Scientist: The target is a cystatin domain-containing protein from spider mites (Tetranychidae), possibly just one domain of it: MPMLCGGWGQTKDADDLTHRIVAQVKPELERKLNREFEQLSAVSYKSQIVNGTNYLIKAKASDDEHVHIRVHLPIRSEEASLVNHKDKVPPSDELEVF

The starting binder is a nanobody, numbered sequentially rather than by an antibody scheme: QVQLVESGGGSVQAGGSLRLSCAASGNFPRGYTFGWFRQAPGKEREGVAALTKGVGLTYYADSVKGRFTVSLDNAKNTVYLQMNSLKPEDTALYYCAATDKVPLFSPLSASAYDYWGQGTQVTVSA

This is the structural model for those sequences.
């Protein structure tokens, strides 16, 4: 079994929580990219338990474009923060830690 | 400011259906979450259903899954709760609520919501 990078888990299909995280951070992502997404829906994610949880989420923006976002959710918090992002990602690209 | 006005409550026999409406006024950008809550006499207010505008996310209490459906008509700025297969235990005062946040863990918690309507009574007789 290959060694997990930085204690990140395996890629999982999106669930209710990751859908809501994407919806919550979408306005901040739009501000950083100076663009609006008509659609932005979680597809898959990796997570890492820290003091809270880090998420790396693959989200679909269109048939030809995904966005990968890195998010931190502090312990006992309802507010996730957008840590980093990659836009204009081809749908075939694997979700990798960044 | 946001104002919410519920309507559509009434009396129905068990097995029947009702549709509640929540007319919302004010500015509701994408990302607003609407919730339906209910409170029966002597019980705590409980979340029933929630919907986040613009992304189509919905959530339902286990007690109503498969029977209730929440929806939004953007043109009318109105949130609906379609209640089918009603039971006497659904009898309650039903409230519409709204917030400018996307709740992550507790979309059916009353504390997540900032704006509240006055309530509409639903009574289901055996």

How does it sit?

Colleague: All the structures and binding changes here are computed, not measured. The binder's CDR2 lies along a target helix, with Val55 against Ala23 and Leu57 against His19 and Arg20. In CDR3, Val102 meets the same helix, while Leu104 and Phe105 reach between it, the target's strand residue Leu73 and its loop residue Glu78. The binder's Arg30, in CDR1, sits near the target's similarly charged Lys26.

Scientist: Take the binder mutations Tyr59→Met/Lys101→Ile/Val102→Leu/Leu104→Met. Tyr59 grazes the target's Arg20, and Lys101 its Glu79. Val102 contacts Arg20, Ala23 and Gln24, and Leu104 nestles among Arg20, Ile21, Gln24, Leu73 and Glu78. True or false: this strengthens binding.

Colleague: False; predicted binding gets far weaker. No reliable pose emerges, so there are no new contacts to read and no single mutation to blame.

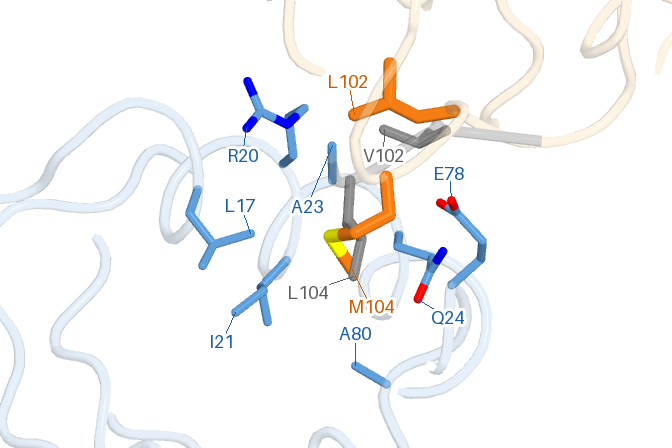
Leu104→Met and Val102→Leu near the target's Arg20, Gln24 and Glu78, with old side chains gray, new ones orange and target residues blue. Each close-up shows one of several predicted models, with close polar atoms joined by dashes; the text counts only contacts that most of the models share.

Scientist: Is Leu57→Pro/Tyr59→Lys/Pro103→Ala/Leu104→Val a better binder than the start? Besides Leu57, Tyr59 and Leu104, it replaces Pro103, which brushes the target's Arg20 and Glu78.

Colleague: No, it's predicted to be much poorer, with no dependable placement. Proline could distort CDR2, and valine may be too short for Leu104's niche.

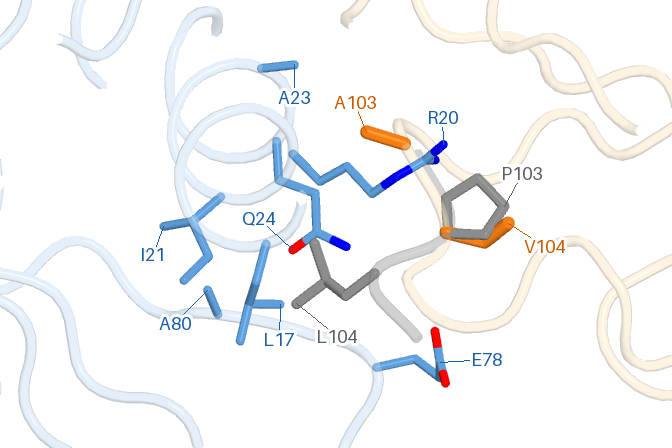
Leu104→Val and Pro103→Ala near the target's Arg20, Ile21 and Glu78.

Scientist: Characterise Arg30→Tyr/Leu104→Phe/Phe105→Gly/Ser106→Arg. Arg30 neighbours Lys26, and Leu104 fills its niche. Phe105 rests on the target's Leu17, Leu73 and Glu78, and Ser106 skims Glu78.

Colleague: Severely impaired binding is predicted, and the pose is uncertain. Glycine strips away Phe105's ring, which plausibly costs more than removing a charge repulsion could repay.

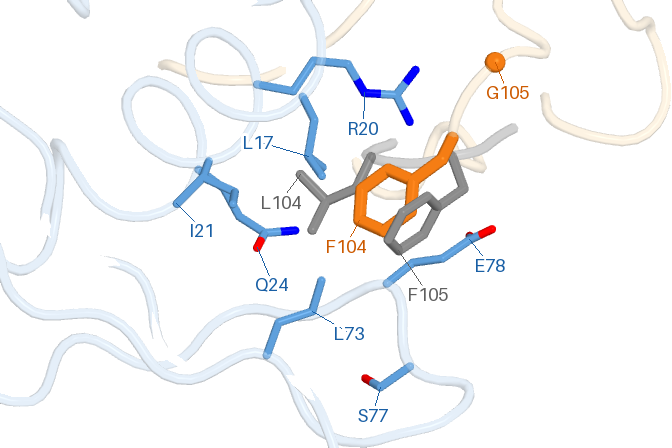
Leu104→Phe and Phe105→Gly near the target's Leu17, Leu73 and Glu78.

Scientist: Does Arg30→Phe/Leu57→Ile/Val102→Ile/Leu104→Phe make the association less stable? Arg30 is the one beside Lys26, and the others all lean on Arg20.

Colleague: Yes, far less stable in the prediction, with no settled pose. Phe105 is intact this time, so even keeping the packing residues hydrophobic is not enough. Shape probably matters.

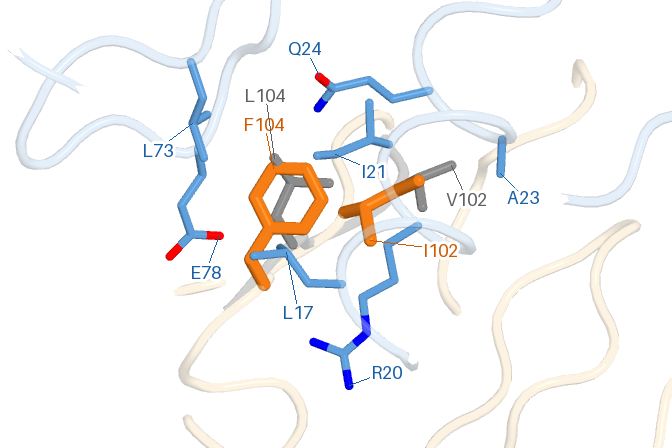
Leu104→Phe and Val102→Ile near the target's Arg20, Gln24 and Leu73.

Scientist: Next is Pro29→Ser/Gly54→Ser/Val55→Ile/Leu57→Met. Pro29 and Gly54 have no lasting contacts, Val55 meets Ala23, and Leu57 meets His19 and Arg20. True or false: binding strengthens.

Colleague: False; predicted binding is essentially unchanged, so we keep the start. Ser29 stays clear and Ser54 grazes Ala23. Ile55 adds His19, Met57 trades Arg20 for Asp16, and the binder's Arg30 forms a salt bridge with the target's Glu30. CDR2 seems able to rearrange its packing at little net cost.

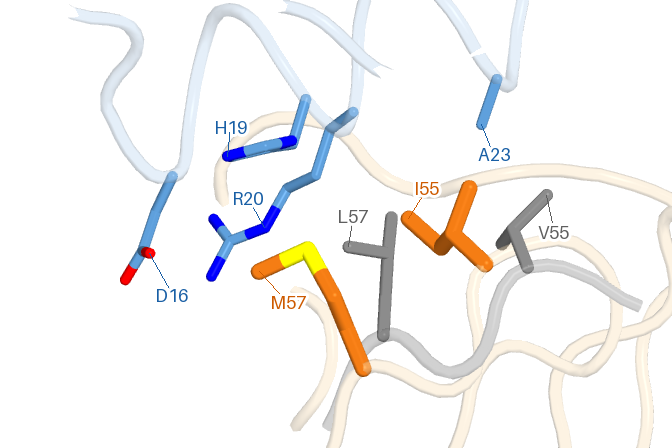
Leu57→Met and Val55→Ile beside the target's Asp16, His19, Arg20 and Ala23.

Scientist: Is Leu104→Tyr/Ser106→His a better binder? Leu104 both packs and hydrogen-bonds through its backbone to Arg20 and Glu78, while Ser106 only skims Glu78.

Colleague: No, it's expected to be far poorer, and it finds no convincing pose. Tyrosine may be too bulky for the niche, though histidine could contribute.

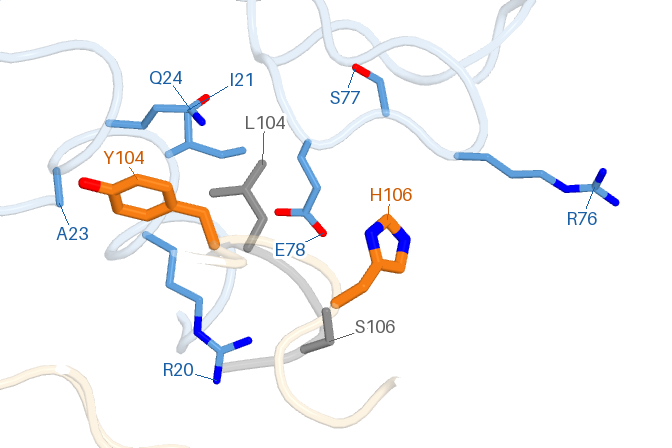
Leu104→Tyr and Ser106→His near the target's Arg20, Gln24 and Glu78.

Scientist: Characterise Val102→Tyr alone. The valine packs against Arg20, Ala23 and Gln24, with a backbone hydrogen bond to Gln24.

Colleague: Impaired binding, by prediction. Tyrosine keeps Ala23, Gln24 and the hydrogen bond but loses Arg20. A compact side chain apparently sits against this helix better than a ring.

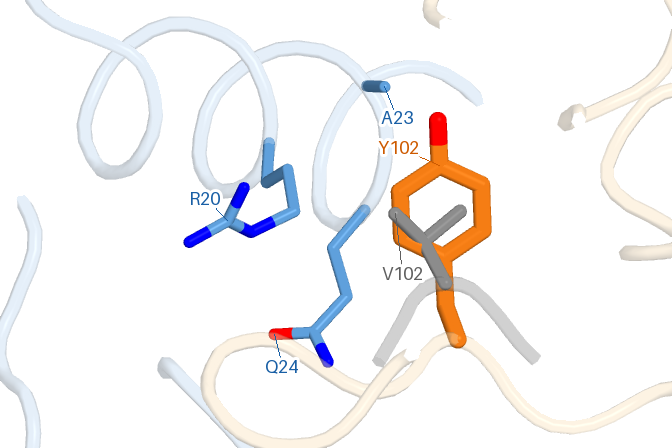
Val102→Tyr beside the target's Arg20, Ala23 and Gln24.

Scientist: Does Leu57→Phe/Leu104→Gly destabilise the association? Both leucines touch Arg20, one next to His19 and the other next to Ile21 and Leu73.

Colleague: Yes, the computed association is much less stable, without a trustworthy pose. Glycine would leave the niche empty and loosen the loop, although the phenylalanine's share is unknown.

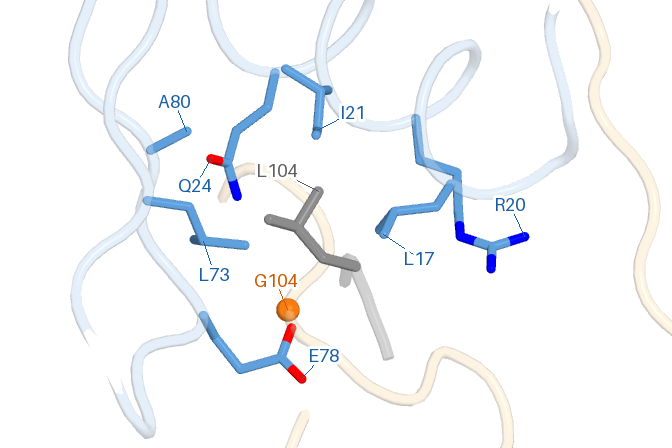
Leu104→Gly, laid onto the earlier design's pose, near the target's Ile21, Leu73 and Glu78.

Scientist: True or false: Leu104→Gln alone, in that niche beside Ile21 and Leu73, strengthens binding.

Colleague: False; predicted binding gets far weaker, and no clear pose survives. This isolates position 104. Glutamine is roughly leucine's size, so the likely problem is a polar amide where the target offers hydrophobic surface.

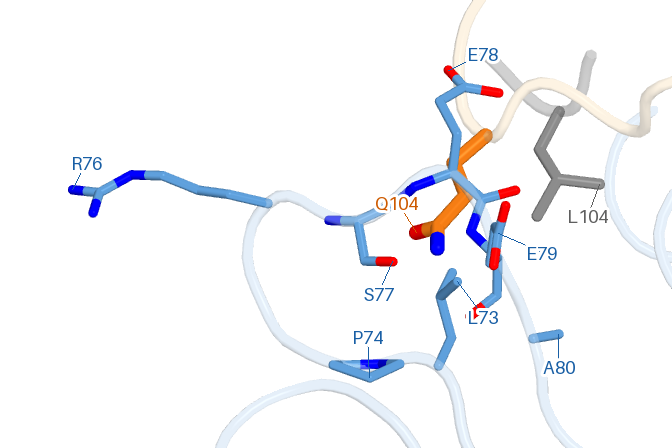
Leu104→Gln, laid onto the earlier design's pose, near the target's Leu73, Ser77 and Glu78.

Scientist: Is Val55→Ala/Leu57→Ile/Leu104→Ser/Ser106→Lys a better binder? It changes the CDR2 pair on the helix, the leucine in the niche and the serine near Glu78.

Colleague: No, it's modelled as much poorer and cannot be placed reliably. Lysine might suit the acidic target loop, but a small, polar serine probably cannot stand in for Leu104.

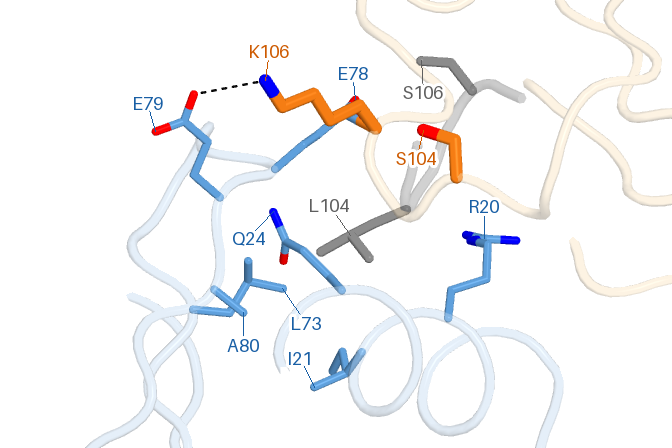
Leu104→Ser and Ser106→Lys near the target's Ile21, Leu73, Glu78 and Glu79.

Scientist: Characterise Thr52→Ile/Tyr59→Gly in CDR2. Thr52 has no consistent contact, and Tyr59 just reaches Arg20.

Colleague: Improved binding is predicted, making this the best design so far and the base for what follows. Ile52 lightly touches Arg20 and Ala23, Gly59 makes no lasting contact, and the binder's Pro107 now packs against Arg20. Better hydrophobic cover for that arginine's long stem may help, but neither mutation can be credited separately.

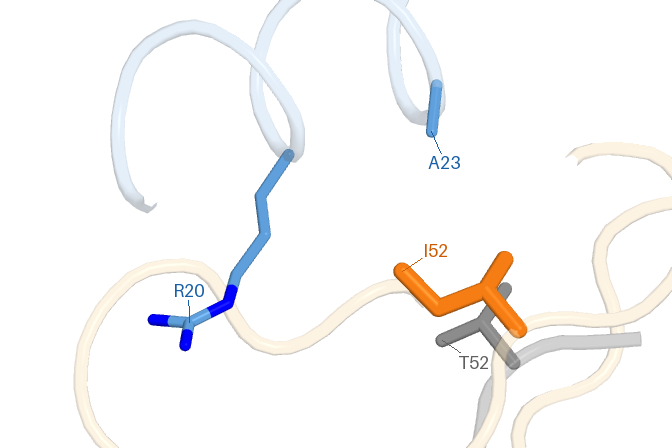
Thr52→Ile beside the target's Arg20 and Ala23.

Scientist: On that base, does Leu57→Gly/Pro103→Ser/Ser106→Phe/Pro107→Leu make the association less stable? Leu57 covers His19 and Arg20, and Pro107 rests on Arg20. Pro103 brushes Arg20 and Glu78, and Ser106 brushes Glu78.

Colleague: Yes, it's predicted to be less stable. Ser103 hydrogen-bonds to Glu78, Phe106 packs against it, and Leu107 still meets Arg20, but Gly57 only grazes His19. Lost CDR2 packing, or a floppier CDR3 without its prolines, may outweigh the gains.

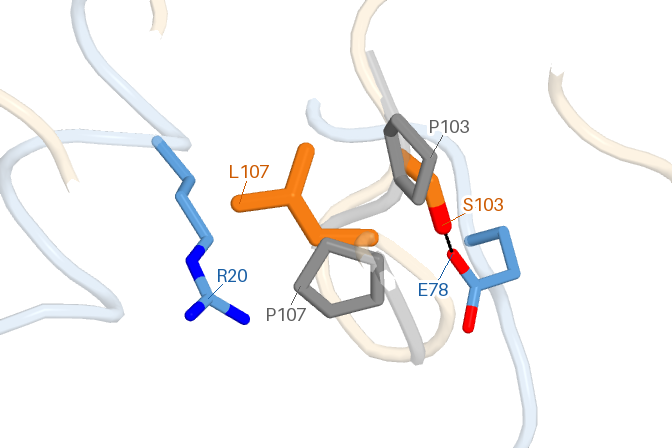
Pro103→Ser and Pro107→Leu beside the target's Arg20 and Glu78.

Scientist: True or false: Leu57→Met/Pro103→Ile strengthens binding. Again, Leu57 lies on His19 and Arg20, and Pro103 skims Arg20 and Glu78.

Colleague: False; predicted binding gets far weaker. Met57 shifts to Asp16 and His19, Ile103 keeps proline's light contacts, and Pro107 stops packing against Arg20. Less cover for Arg20 may contribute, but the contacts hardly explain so large a drop.

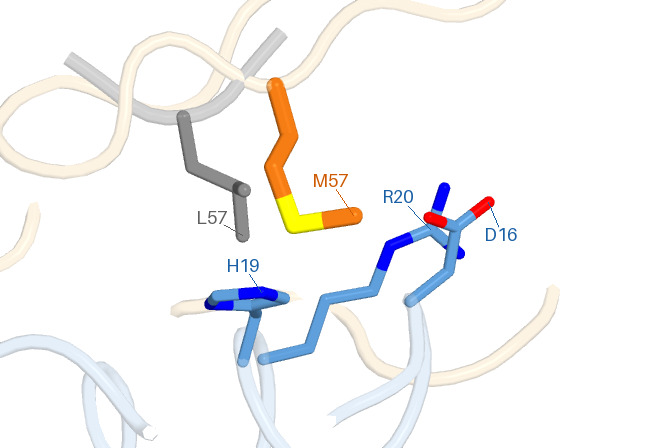
Leu57→Met beside the target's Asp16, His19 and Arg20.

Scientist: Is Pro103→Leu/Ala112→Glu better than the best design so far? Pro103 has those glancing contacts, and Ala112, also in CDR3, has no steady ones.

Colleague: No, it's a poorer binder in the prediction. Leu103 adds nothing new, and Glu112 puts negative charge near the target's Glu78. Ser106 gains a backbone hydrogen bond to Glu78, while Pro107 loses its packing on Arg20. Charge repulsion is a plausible cost.

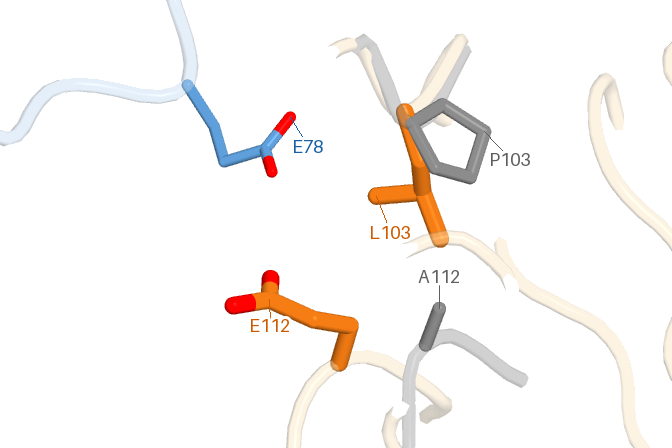
Pro103→Leu and Ala112→Glu beside the target's Glu78.

Scientist: Characterise Pro107→Gln, replacing the proline that rests on Arg20.

Colleague: Improved predicted binding, so we carry it forward with Ile52 and Gly59. Gln107 only brushes Arg20, but neighbouring Ser106 now hydrogen-bonds to Glu78 through both backbone and side-chain interactions. Removing proline's constraint may let the loop settle against that glutamate.

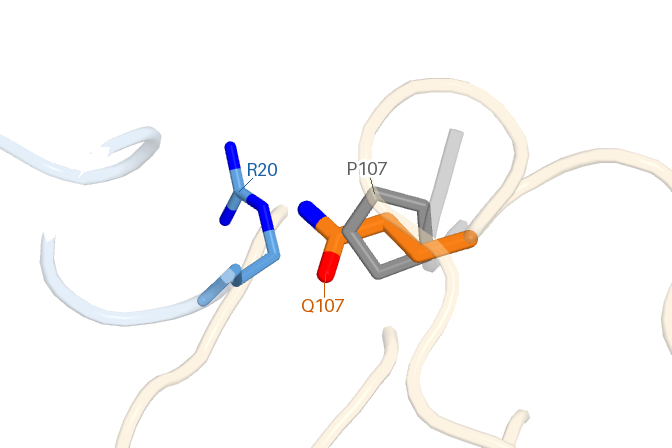
Pro107→Gln beside the target's Arg20.

Scientist: Does Val55→Ile make that association less stable? By now Val55 only grazes Ala23.

Colleague: No, computed stability is about the same, and valine stays. Ile55 lightly touches His19 and Ala23, while the binder's Leu57 swaps His19 for Asp16. The extra carbon seems merely to redistribute contacts.

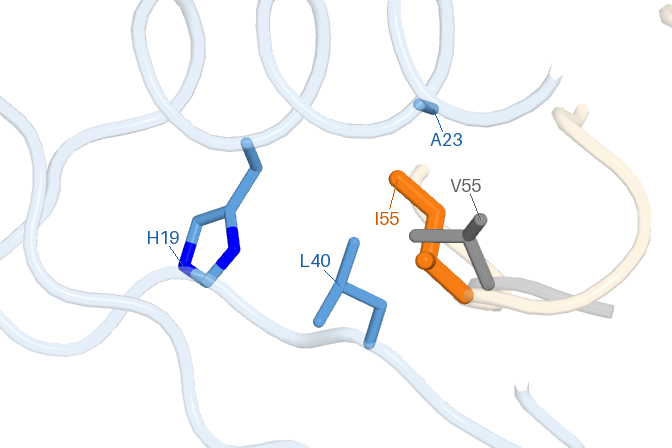
Val55→Ile beside the target's His19 and Ala23.

Scientist: True or false: Val102→Phe/Ser106→Asp strengthens binding. Val102 still holds Arg20, Ala23 and Gln24, and Ser106 is hydrogen-bonded to Glu78.

Colleague: False; predicted binding gets much weaker. Like tyrosine, Phe102 keeps Ala23 and Gln24 but loses Arg20. Asp106 gives up the hydrogen bonds and probably repels Glu78. Elsewhere, the binder's Arg30 bonds to the backbone of the target's Phe37, and Leu104 reaches Leu17, apparently without compensating.

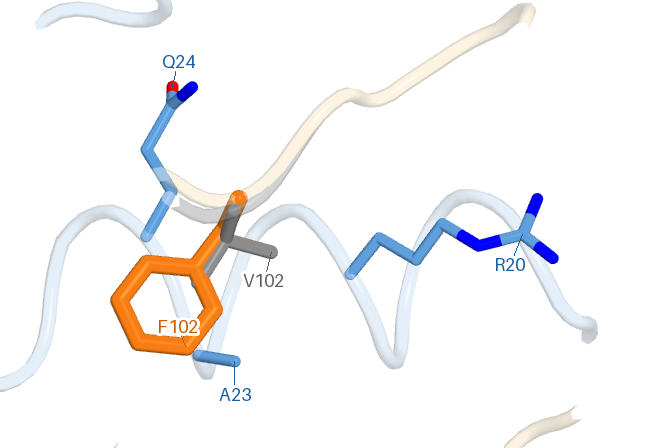
Val102→Phe beside the target's Arg20, Ala23 and Gln24.

Scientist: Is Val55→Ile/Leu57→Met/Gly59→Tyr/Pro103→Ile better than the best design so far? Val55 grazes Ala23, Leu57 covers His19 and Arg20, Gly59 has no steady contact, and Pro103 skims Arg20 and Glu78.

Colleague: Yes, it's predicted to be the better binder, and all these mutations are kept. Ile55 packs against Arg20 and Ala23, Met57 against Asp16 and His19, and the restored Tyr59 hydrogen-bonds to Arg20. Ile103 remains peripheral, and the binder's Lys101 gains a salt bridge with Glu79. Met57 and Ile103 did badly together earlier, so context matters. Perhaps Ile55 and Tyr59 now engage the Arg20 that methionine leaves, or Gln107 changes how the loop responds.

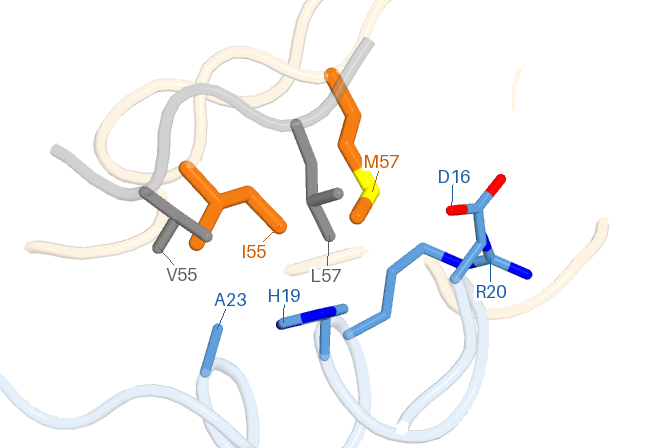
Leu57→Met and Val55→Ile beside the target's Asp16, His19, Arg20 and Ala23.

Scientist: Which design is best overall?

Colleague: That last one, carrying Thr52→Ile/Val55→Ile/Leu57→Met/Pro103→Ile/Pro107→Gln relative to the start. It is predicted to bind far better than the start, with a confidently modelled interface. Its sequence is: QVQLVESGGGSVQAGGSLRLSCAASGNFPRGYTFGWFRQAPGKEREGVAALIKGIGMTYYADSVKGRFTVSLDNAKNTVYLQMNSLKPEDTALYYCAATDKVILFSQLSASAYDYWGQGTQVTVSA

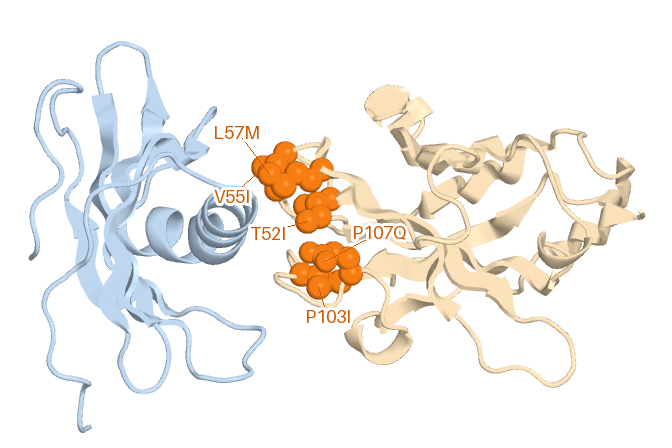
The whole final complex, with the target pale blue, the binder pale orange and side chains that differ from the start as orange spheres.

Scientist: So what does this target want from a binder?

Colleague: The predictions favor a CDR3 core of compact Val102 against the helix, Leu104 in the niche by the target's Ile21 and Leu73, and aromatic Phe105 over its Leu17. Every design replacing Leu104 loses its pose, though only glutamine is tried alone. Next to that core, they favor Ser106 hydrogen-bonding to Glu78, with glutamine rather than proline at 107.

In CDR2, the favored combination is hydrophobic Ile52, Ile55 and Met57 along the helix, with Tyr59 bonding to the target's Arg20. At the edges, positive side chains meet acidic ones: the binder's Lys101 pairs with Glu79, and its Arg30 with the target's Glu30 and Glu36, despite nearby Lys26. The predictions argue against replacing Leu104, putting aromatic rings at 102, or placing acidic side chains near the target's Glu78.